# A minibinder for a DUF2203 domain-containing protein from Archangiaceae

Target sequence: MRYFGVDEANRVVPLLTRTFEKVRPWVSRAQELSKELEALKGQGKRDAFTETLQEQHARLLEQIRTELHPLQEMGIEVKTADGLVDFHALLGGRTVYLCWRYGETAVGHWHELDTGFAGRQRIEDPEAFTPTYLS

Starting binder: SKAEKKAEIKEEQQEAFLRMVAYSIKADQAFKDGDPKAYAKYDKLARKYRKKYREKYEELRELQ

Predicted starting complex, target first:
């Protein structure tokens, strides 16, 4: 498992910003298509139009997957597809998350593994988060 | 065969990643809706399939 320091995480922020700037419109469209497909399914419609929407939805999911895959390979956890990510970090020997949301210019918050975004706290001492790899 | 085993693991890996993406999109919707219960549910599911993706990645690497 890769653990990030604050400086390491901050060096990734430009890539995160570009990635989610591209992906966010696709996520919105995929959500719209899902709602439309559920409505058509509820009406029992299985025509060529419904098939076209299903194909568009599948292509969008694949596009999103392809763009997010490099982040997964770097050890970055995508929490929401429109730009909420967590980095594993160590704080006093315990595993926590450094937290970033699309639109933030830096990684400025952290939270415990089980509290999520709602429980995130401002980083007071960036040096307290030690980068390391545990094998 | 080794080739058949690799193909099976790759298929499982791709399915796990696609499910992780799908749940990440649902988590995004729950976040926008201000629904912390739904967010926690979909975040947990996305983490489950992210873990499965990594397990399959390691299995493939060890077969190389």

All structures and outcomes here are computed rather than measured, with the effect of each change inferred from the predicted interface.

## I25V

I25V, in the binder's first helix, brings a predicted gain and becomes the current lead. Like isoleucine, valine rests against target V27 and Q31, and its backbone hydrogen-bonds to Q31. The side chain loses a carbon but stays branched and hydrophobic. Its unchanged contacts do not explain the gain.

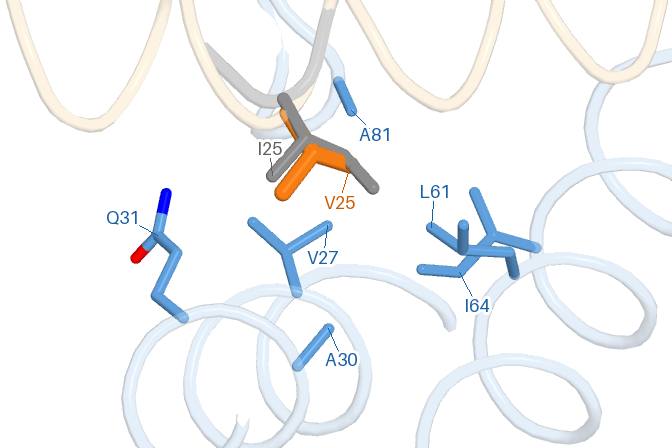
I25V near target V27, A30 and Q31, with the old side chain gray, the new one orange and target residues blue. The close-ups each come from a single predicted structure, whose polar contacts are dashed; the text follows the consensus of the predictions, so the two can differ.

## V25S + D28Q

V25S + D28Q causes a large predicted loss. In the current lead, V25 offers target V27 a nonpolar surface, while binder D28 hydrogen-bonds to target Q31 and lies against the similarly charged D82. The mutant cannot be placed reliably on the target. A small, polar serine may suit V27 poorly, but its effect is inseparable from that of the glutamine.

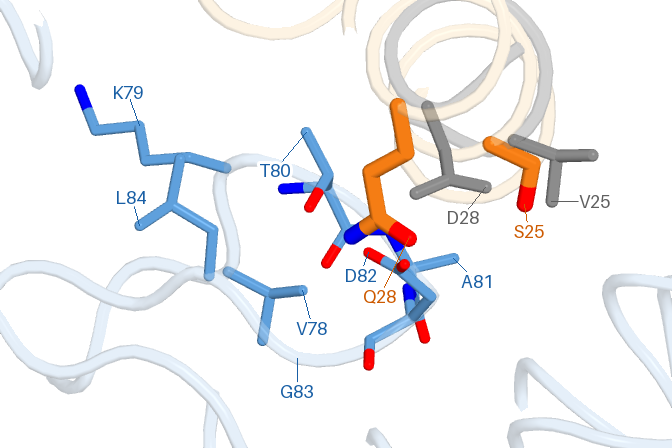
V25S + D28Q overlaid on the earlier pose, with target T80, A81 and D82.

## K32R + R54E

The result of K32R + R54E is a predicted loss. Binder position 32 trades its hydrogen bond to target Q31 for a salt bridge with D82, but also approaches the target's positive R24. On the second helix, R54 had formed a salt bridge with target E77; glutamate instead sets acid beside acid. Binder Y53 also loses its hydrogen bond to target E73. Repulsion at either site could outweigh the new salt bridge.

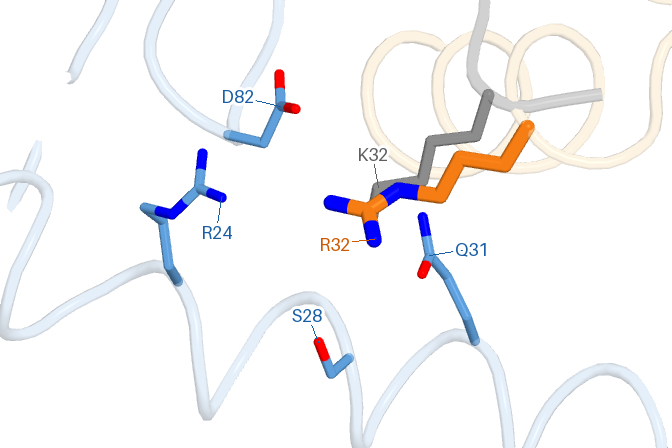
K32R among target R24, S28, Q31 and D82.

## A27E + D28P + R50N

A27E + D28P + R50N produces a large predicted loss, with no dependable binding mode. In the current lead, A27 has no consistent partner, D28 bonds to target Q31, and R50 lies along target E77 while hydrogen-bonding to the backbone of V78. Proline lacks the amide hydrogen that a helix relies on, and asparagine has far less reach than arginine, so either could contribute.

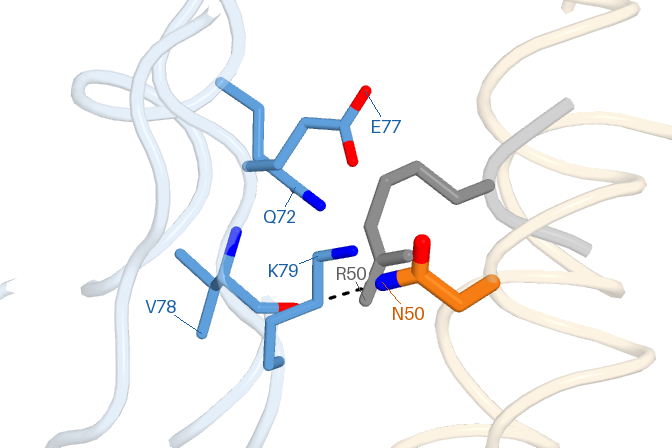
R50N beside target Q72, E77, V78 and K79.

## Q14F + A27M + R50F

With Q14F + A27M + R50F, the predicted loss is again large. Binder Q14 normally hydrogen-bonds to target R65, and binder R50 to the target's strand at V78. A phenylalanine side chain can supply neither bond. That may matter, although the mutant's placement is uncertain and the methionine's part is unknown.

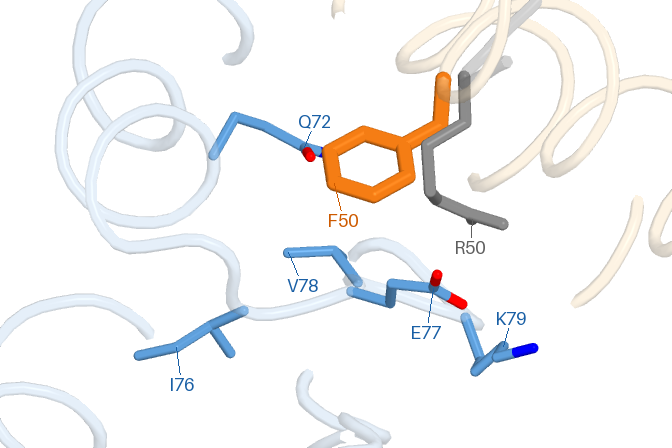
R50F superimposed on the earlier pose, near target E77, V78 and K79.

## Q14D + K26T + Q29Y

Combining Q14D + K26T + Q29Y gives a large predicted loss. Beforehand, binder Q14 bonds to target R65, binder K26 grazes target S34, and binder Q29 leans on target Q31. Aspartate might seem a natural partner for R65, but it is shorter than glutamine, and opposite charges still need suitable geometry. No trustworthy complex emerges to show which change is responsible.

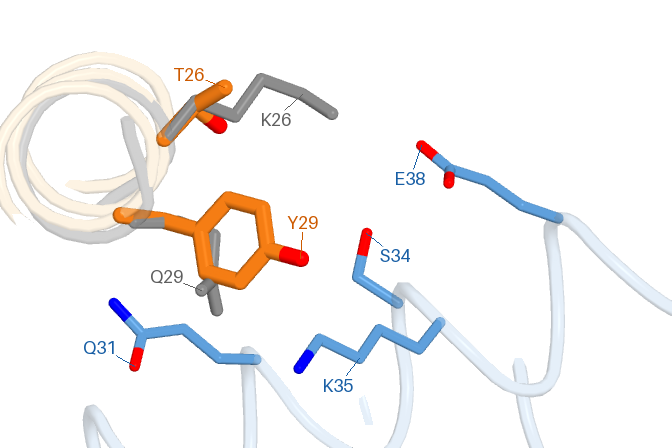
Q29Y and K26T laid over the earlier pose, with target Q31, S34, K35 and E38.

## M20Y + Y39A

M20Y + Y39A leads to a predicted loss. In the current lead, M20 only brushes target Q72 and V78, and binder Y39 makes no persistent contact. The mutant's position is unresolved. The new tyrosine may be hard to accommodate, or removing a ring from the second helix may weaken the binder's own packing.

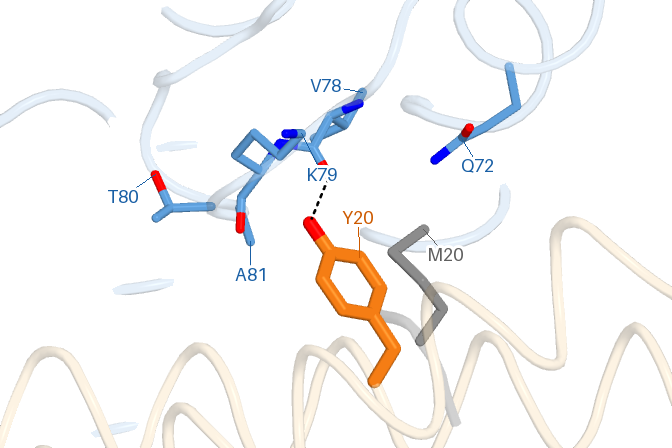
M20Y near target Q72, V78 and K79.

## Q14Y + A22F

For Q14Y + A22F, the outcome is a predicted loss. Aromatic rings replace both the glutamine that bonds to target R65 and an alanine that just reaches target L61. Crowding along the target helix is a possible cause, but the modelled arrangement is too uncertain to show it.

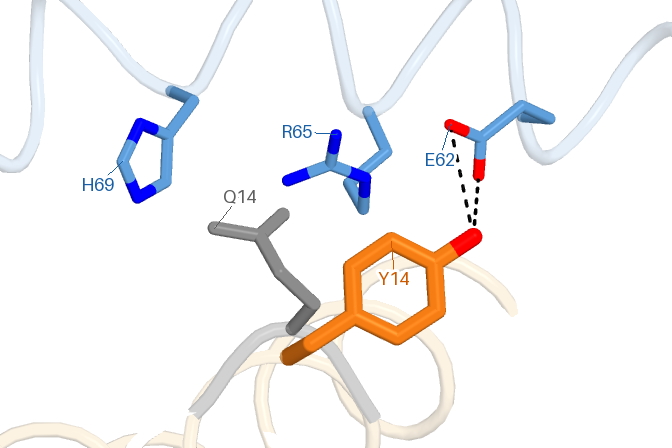
Q14Y with target E62, R65 and H69.

## V25Y + K32H

V25Y + K32H incurs a large predicted loss and leaves the binder without a well-defined position. Both original residues engage target Q31, and the valine also meets target V27. Tyrosine may be too bulky here, as serine may have been too small and polar, though neither is tested alone. Histidine may also fall short of the hydrogen bond that lysine makes.

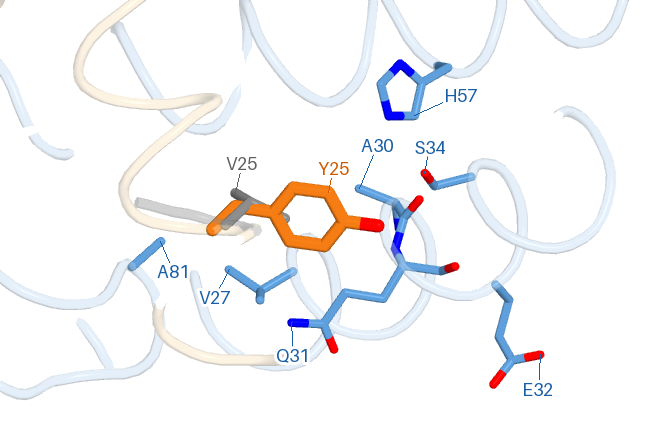
V25Y mapped onto the earlier pose, among target V27, A30, Q31 and S34.

## A22L

A22L alone yields a predicted loss. Leucine makes fuller contact with target L61 than alanine does, but the binder shifts. Its V25 reaches target A30, its K26 pairs with target E38, and its R50 bonds to the backbone of target K79. Meanwhile binder F17, V21 and S24 lose their packing against target H69, R65 and T80, respectively. Extra bulk appears to improve one local contact at the expense of the wider fit.

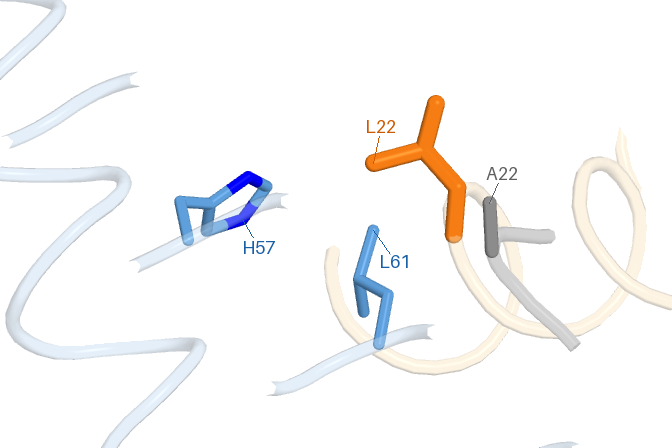
A22L beside target H57 and L61.

## F17L + L18K + Y57W

F17L + L18K + Y57W results in a large predicted loss, with no credible docked arrangement. Binder F17 ordinarily spreads across target R65, L68, H69 and Q72, a surface that leucine probably covers less well. L18K puts a positive charge where leucine lay against target L61 and the positive R65. Binder Y57 only skims target E73, so the first-helix changes are the likelier causes, though none is isolated.

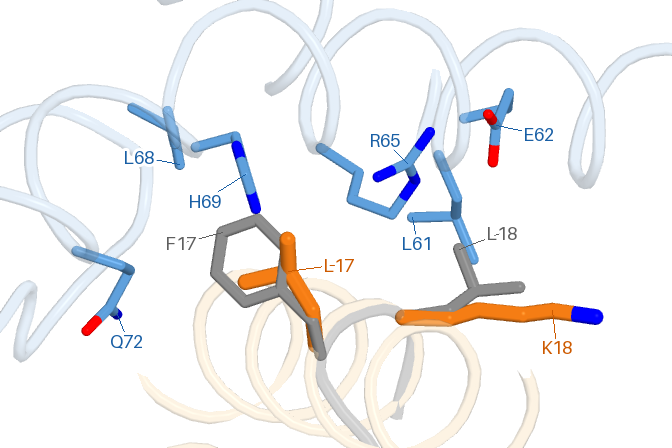
F17L and L18K overlaid on the earlier pose, with target L61, R65, L68, H69 and Q72.

## D28N + R50N

D28N + R50N registers a predicted loss. Binder N28 removes the charge beside target D82 but gives up the hydrogen bond to Q31. Binder N50 likewise removes a charge beside target K79 but no longer bonds to the V78 backbone. Other contacts rearrange, with binder K26 gaining target E38 and binder F17 losing target H69. Relieving repulsion apparently does not repay the lost interactions.

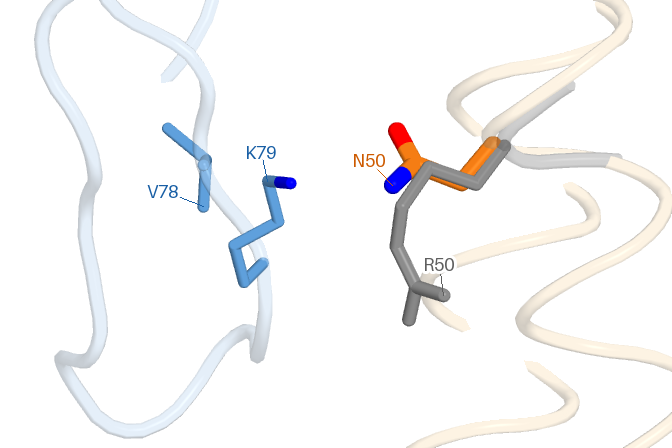
R50N near target V78 and K79, with the old binder laid onto the new pose.

## V21I + A46M

V21I + A46M delivers a large predicted gain, and both changes join I25V in the current lead. Isoleucine keeps valine's partners, target I64 and R65, and may fill the space beside them better. Methionine lightly touches target K79 and T80, where alanine had no lasting contact.

Binder R50 moves its hydrogen bond from the backbone of target V78 to that of K79. Binder F17 exchanges target H69 for V78, binder Q14 gains a bond to H69, and binder D28 eases off target D82. The gain cannot be assigned to either change alone.

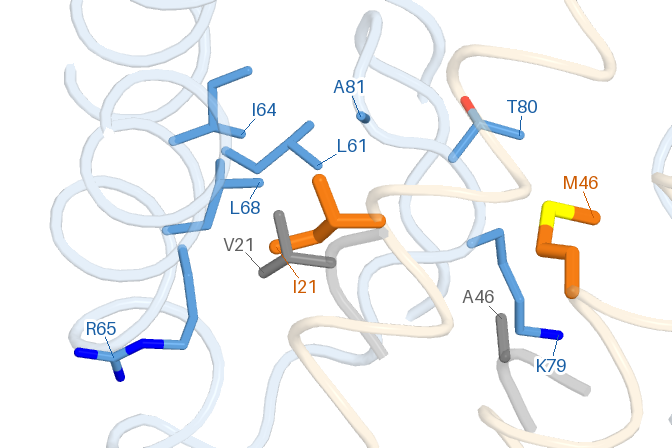
V21I + A46M with target I64, R65, K79 and T80.

## Q14L

On its own, Q14L brings a large predicted loss. The current lead's glutamine hydrogen-bonds to target R65 and H69, which a leucine side chain cannot do, and the mutant has no reliable placement. These polar contacts seem important while the rest of the interface stays as it is.

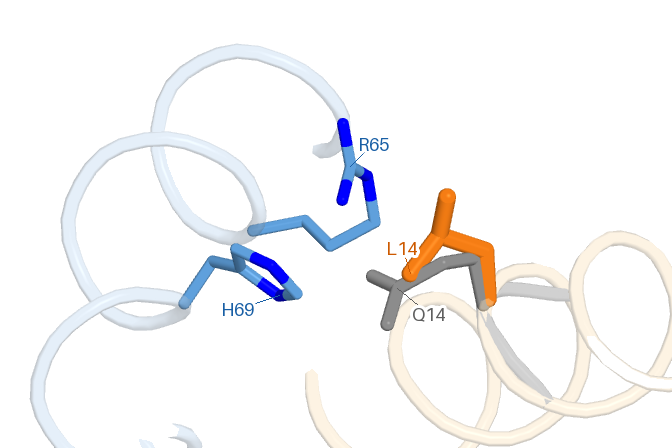
Q14L superimposed on the earlier pose, beside target R65 and H69.

## D28S + P36A + R61A

D28S + P36A + R61A comes out as a predicted loss. Serine keeps the hydrogen bond to target Q31 and removes the charge near D82. Binder position 36 has no regular contact before or after, and R61A gives up only a faint touch on target M1. Binder V25 slips from target V27 to A30. These small differences do not clearly explain the result.

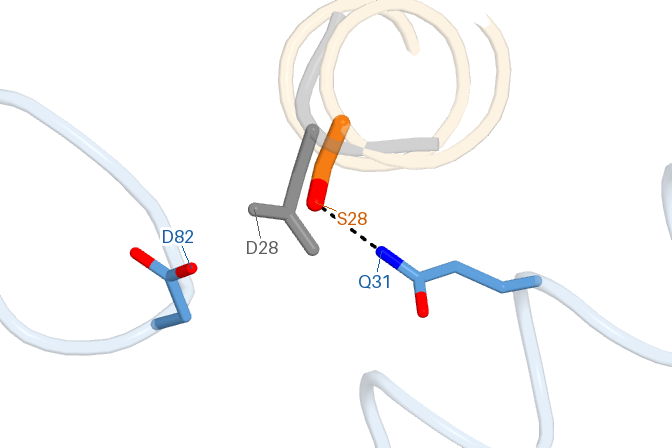
D28S next to target Q31 and D82.

## Q14L + M20F + Y57K

Together, Q14L + M20F + Y57K give a predicted gain and are carried into the current lead. Binder L14 rests on target H69, and its backbone hydrogen-bonds to R65. Binder F20 settles against target V78 and K79, where methionine only grazed V78. Binder K57 bonds to the backbone of target Q72, whereas tyrosine had no stable partner.

Elsewhere, binder K10 forms a salt bridge with target E73, binder L18 meets target E62, and binder F17 returns from target V78 to H69. Since Q14L alone is strongly unfavorable, one or both companion changes presumably compensate for it or create a setting that suits leucine.

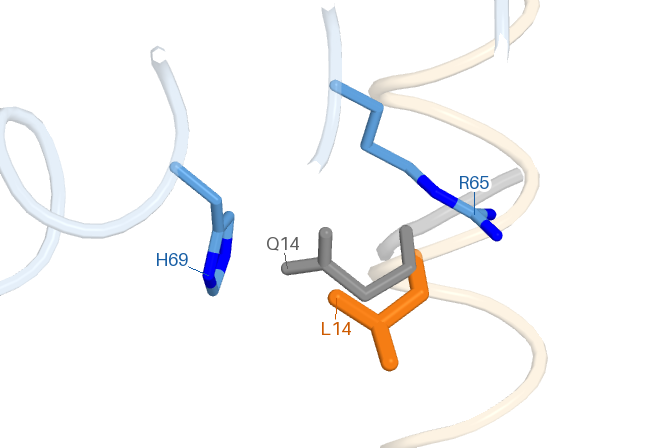
Q14L alongside target R65 and H69.

## The resulting design

The best design overall carries Q14L + M20F + V21I + I25V + A46M + Y57K. It shows a large predicted gain over the start, and its interface is modelled with confidence.

Final binder: SKAEKKAEIKEEQLEAFLRFIAYSVKADQAFKDGDPKAYAKYDKLMRKYRKKYREKKEELRELQ

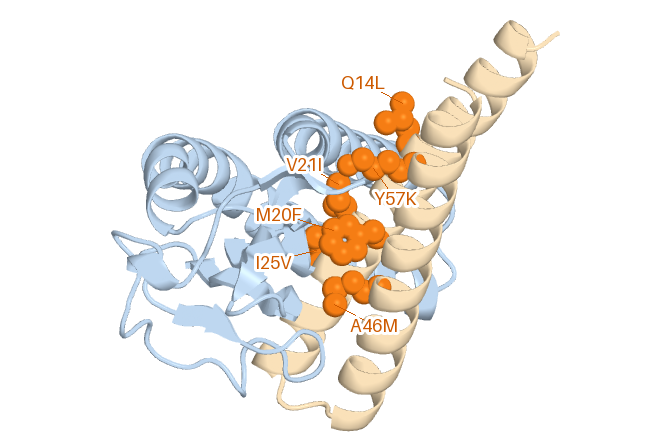
The final complex, with the target pale blue, the binder pale orange and side chains that differ from the start as orange spheres.

## What the target wants from a binder

The predictions favor a hydrophobic face on the first helix. Binder F17 spreads its ring over the target helix from R65 to Q72, while aliphatic L18 and I21 cover target L61, I64 and R65. A compact, branched V25 suits target V27. Binder F20 extends this face to the target's V78 strand, and leucine at 14 is favored only in company with F20 and K57; otherwise glutamine is preferred.

Polar contacts frame this core. Binder D28 and K32 hydrogen-bond to target Q31, and binder Y53 to target H69. Long, basic side chains suit the edges, where binder R50 and K57 reach the target backbone and binder K10 and R54 pair with target E73 and E77.

The predictions disfavor added bulk at binder position 22. With less certainty, because the changes come in groups, they also disfavor serine or tyrosine at 25, a smaller residue at 17, positive charge at 18, an acid at 54, and replacing D28 or R50, even though each sits near a like charge.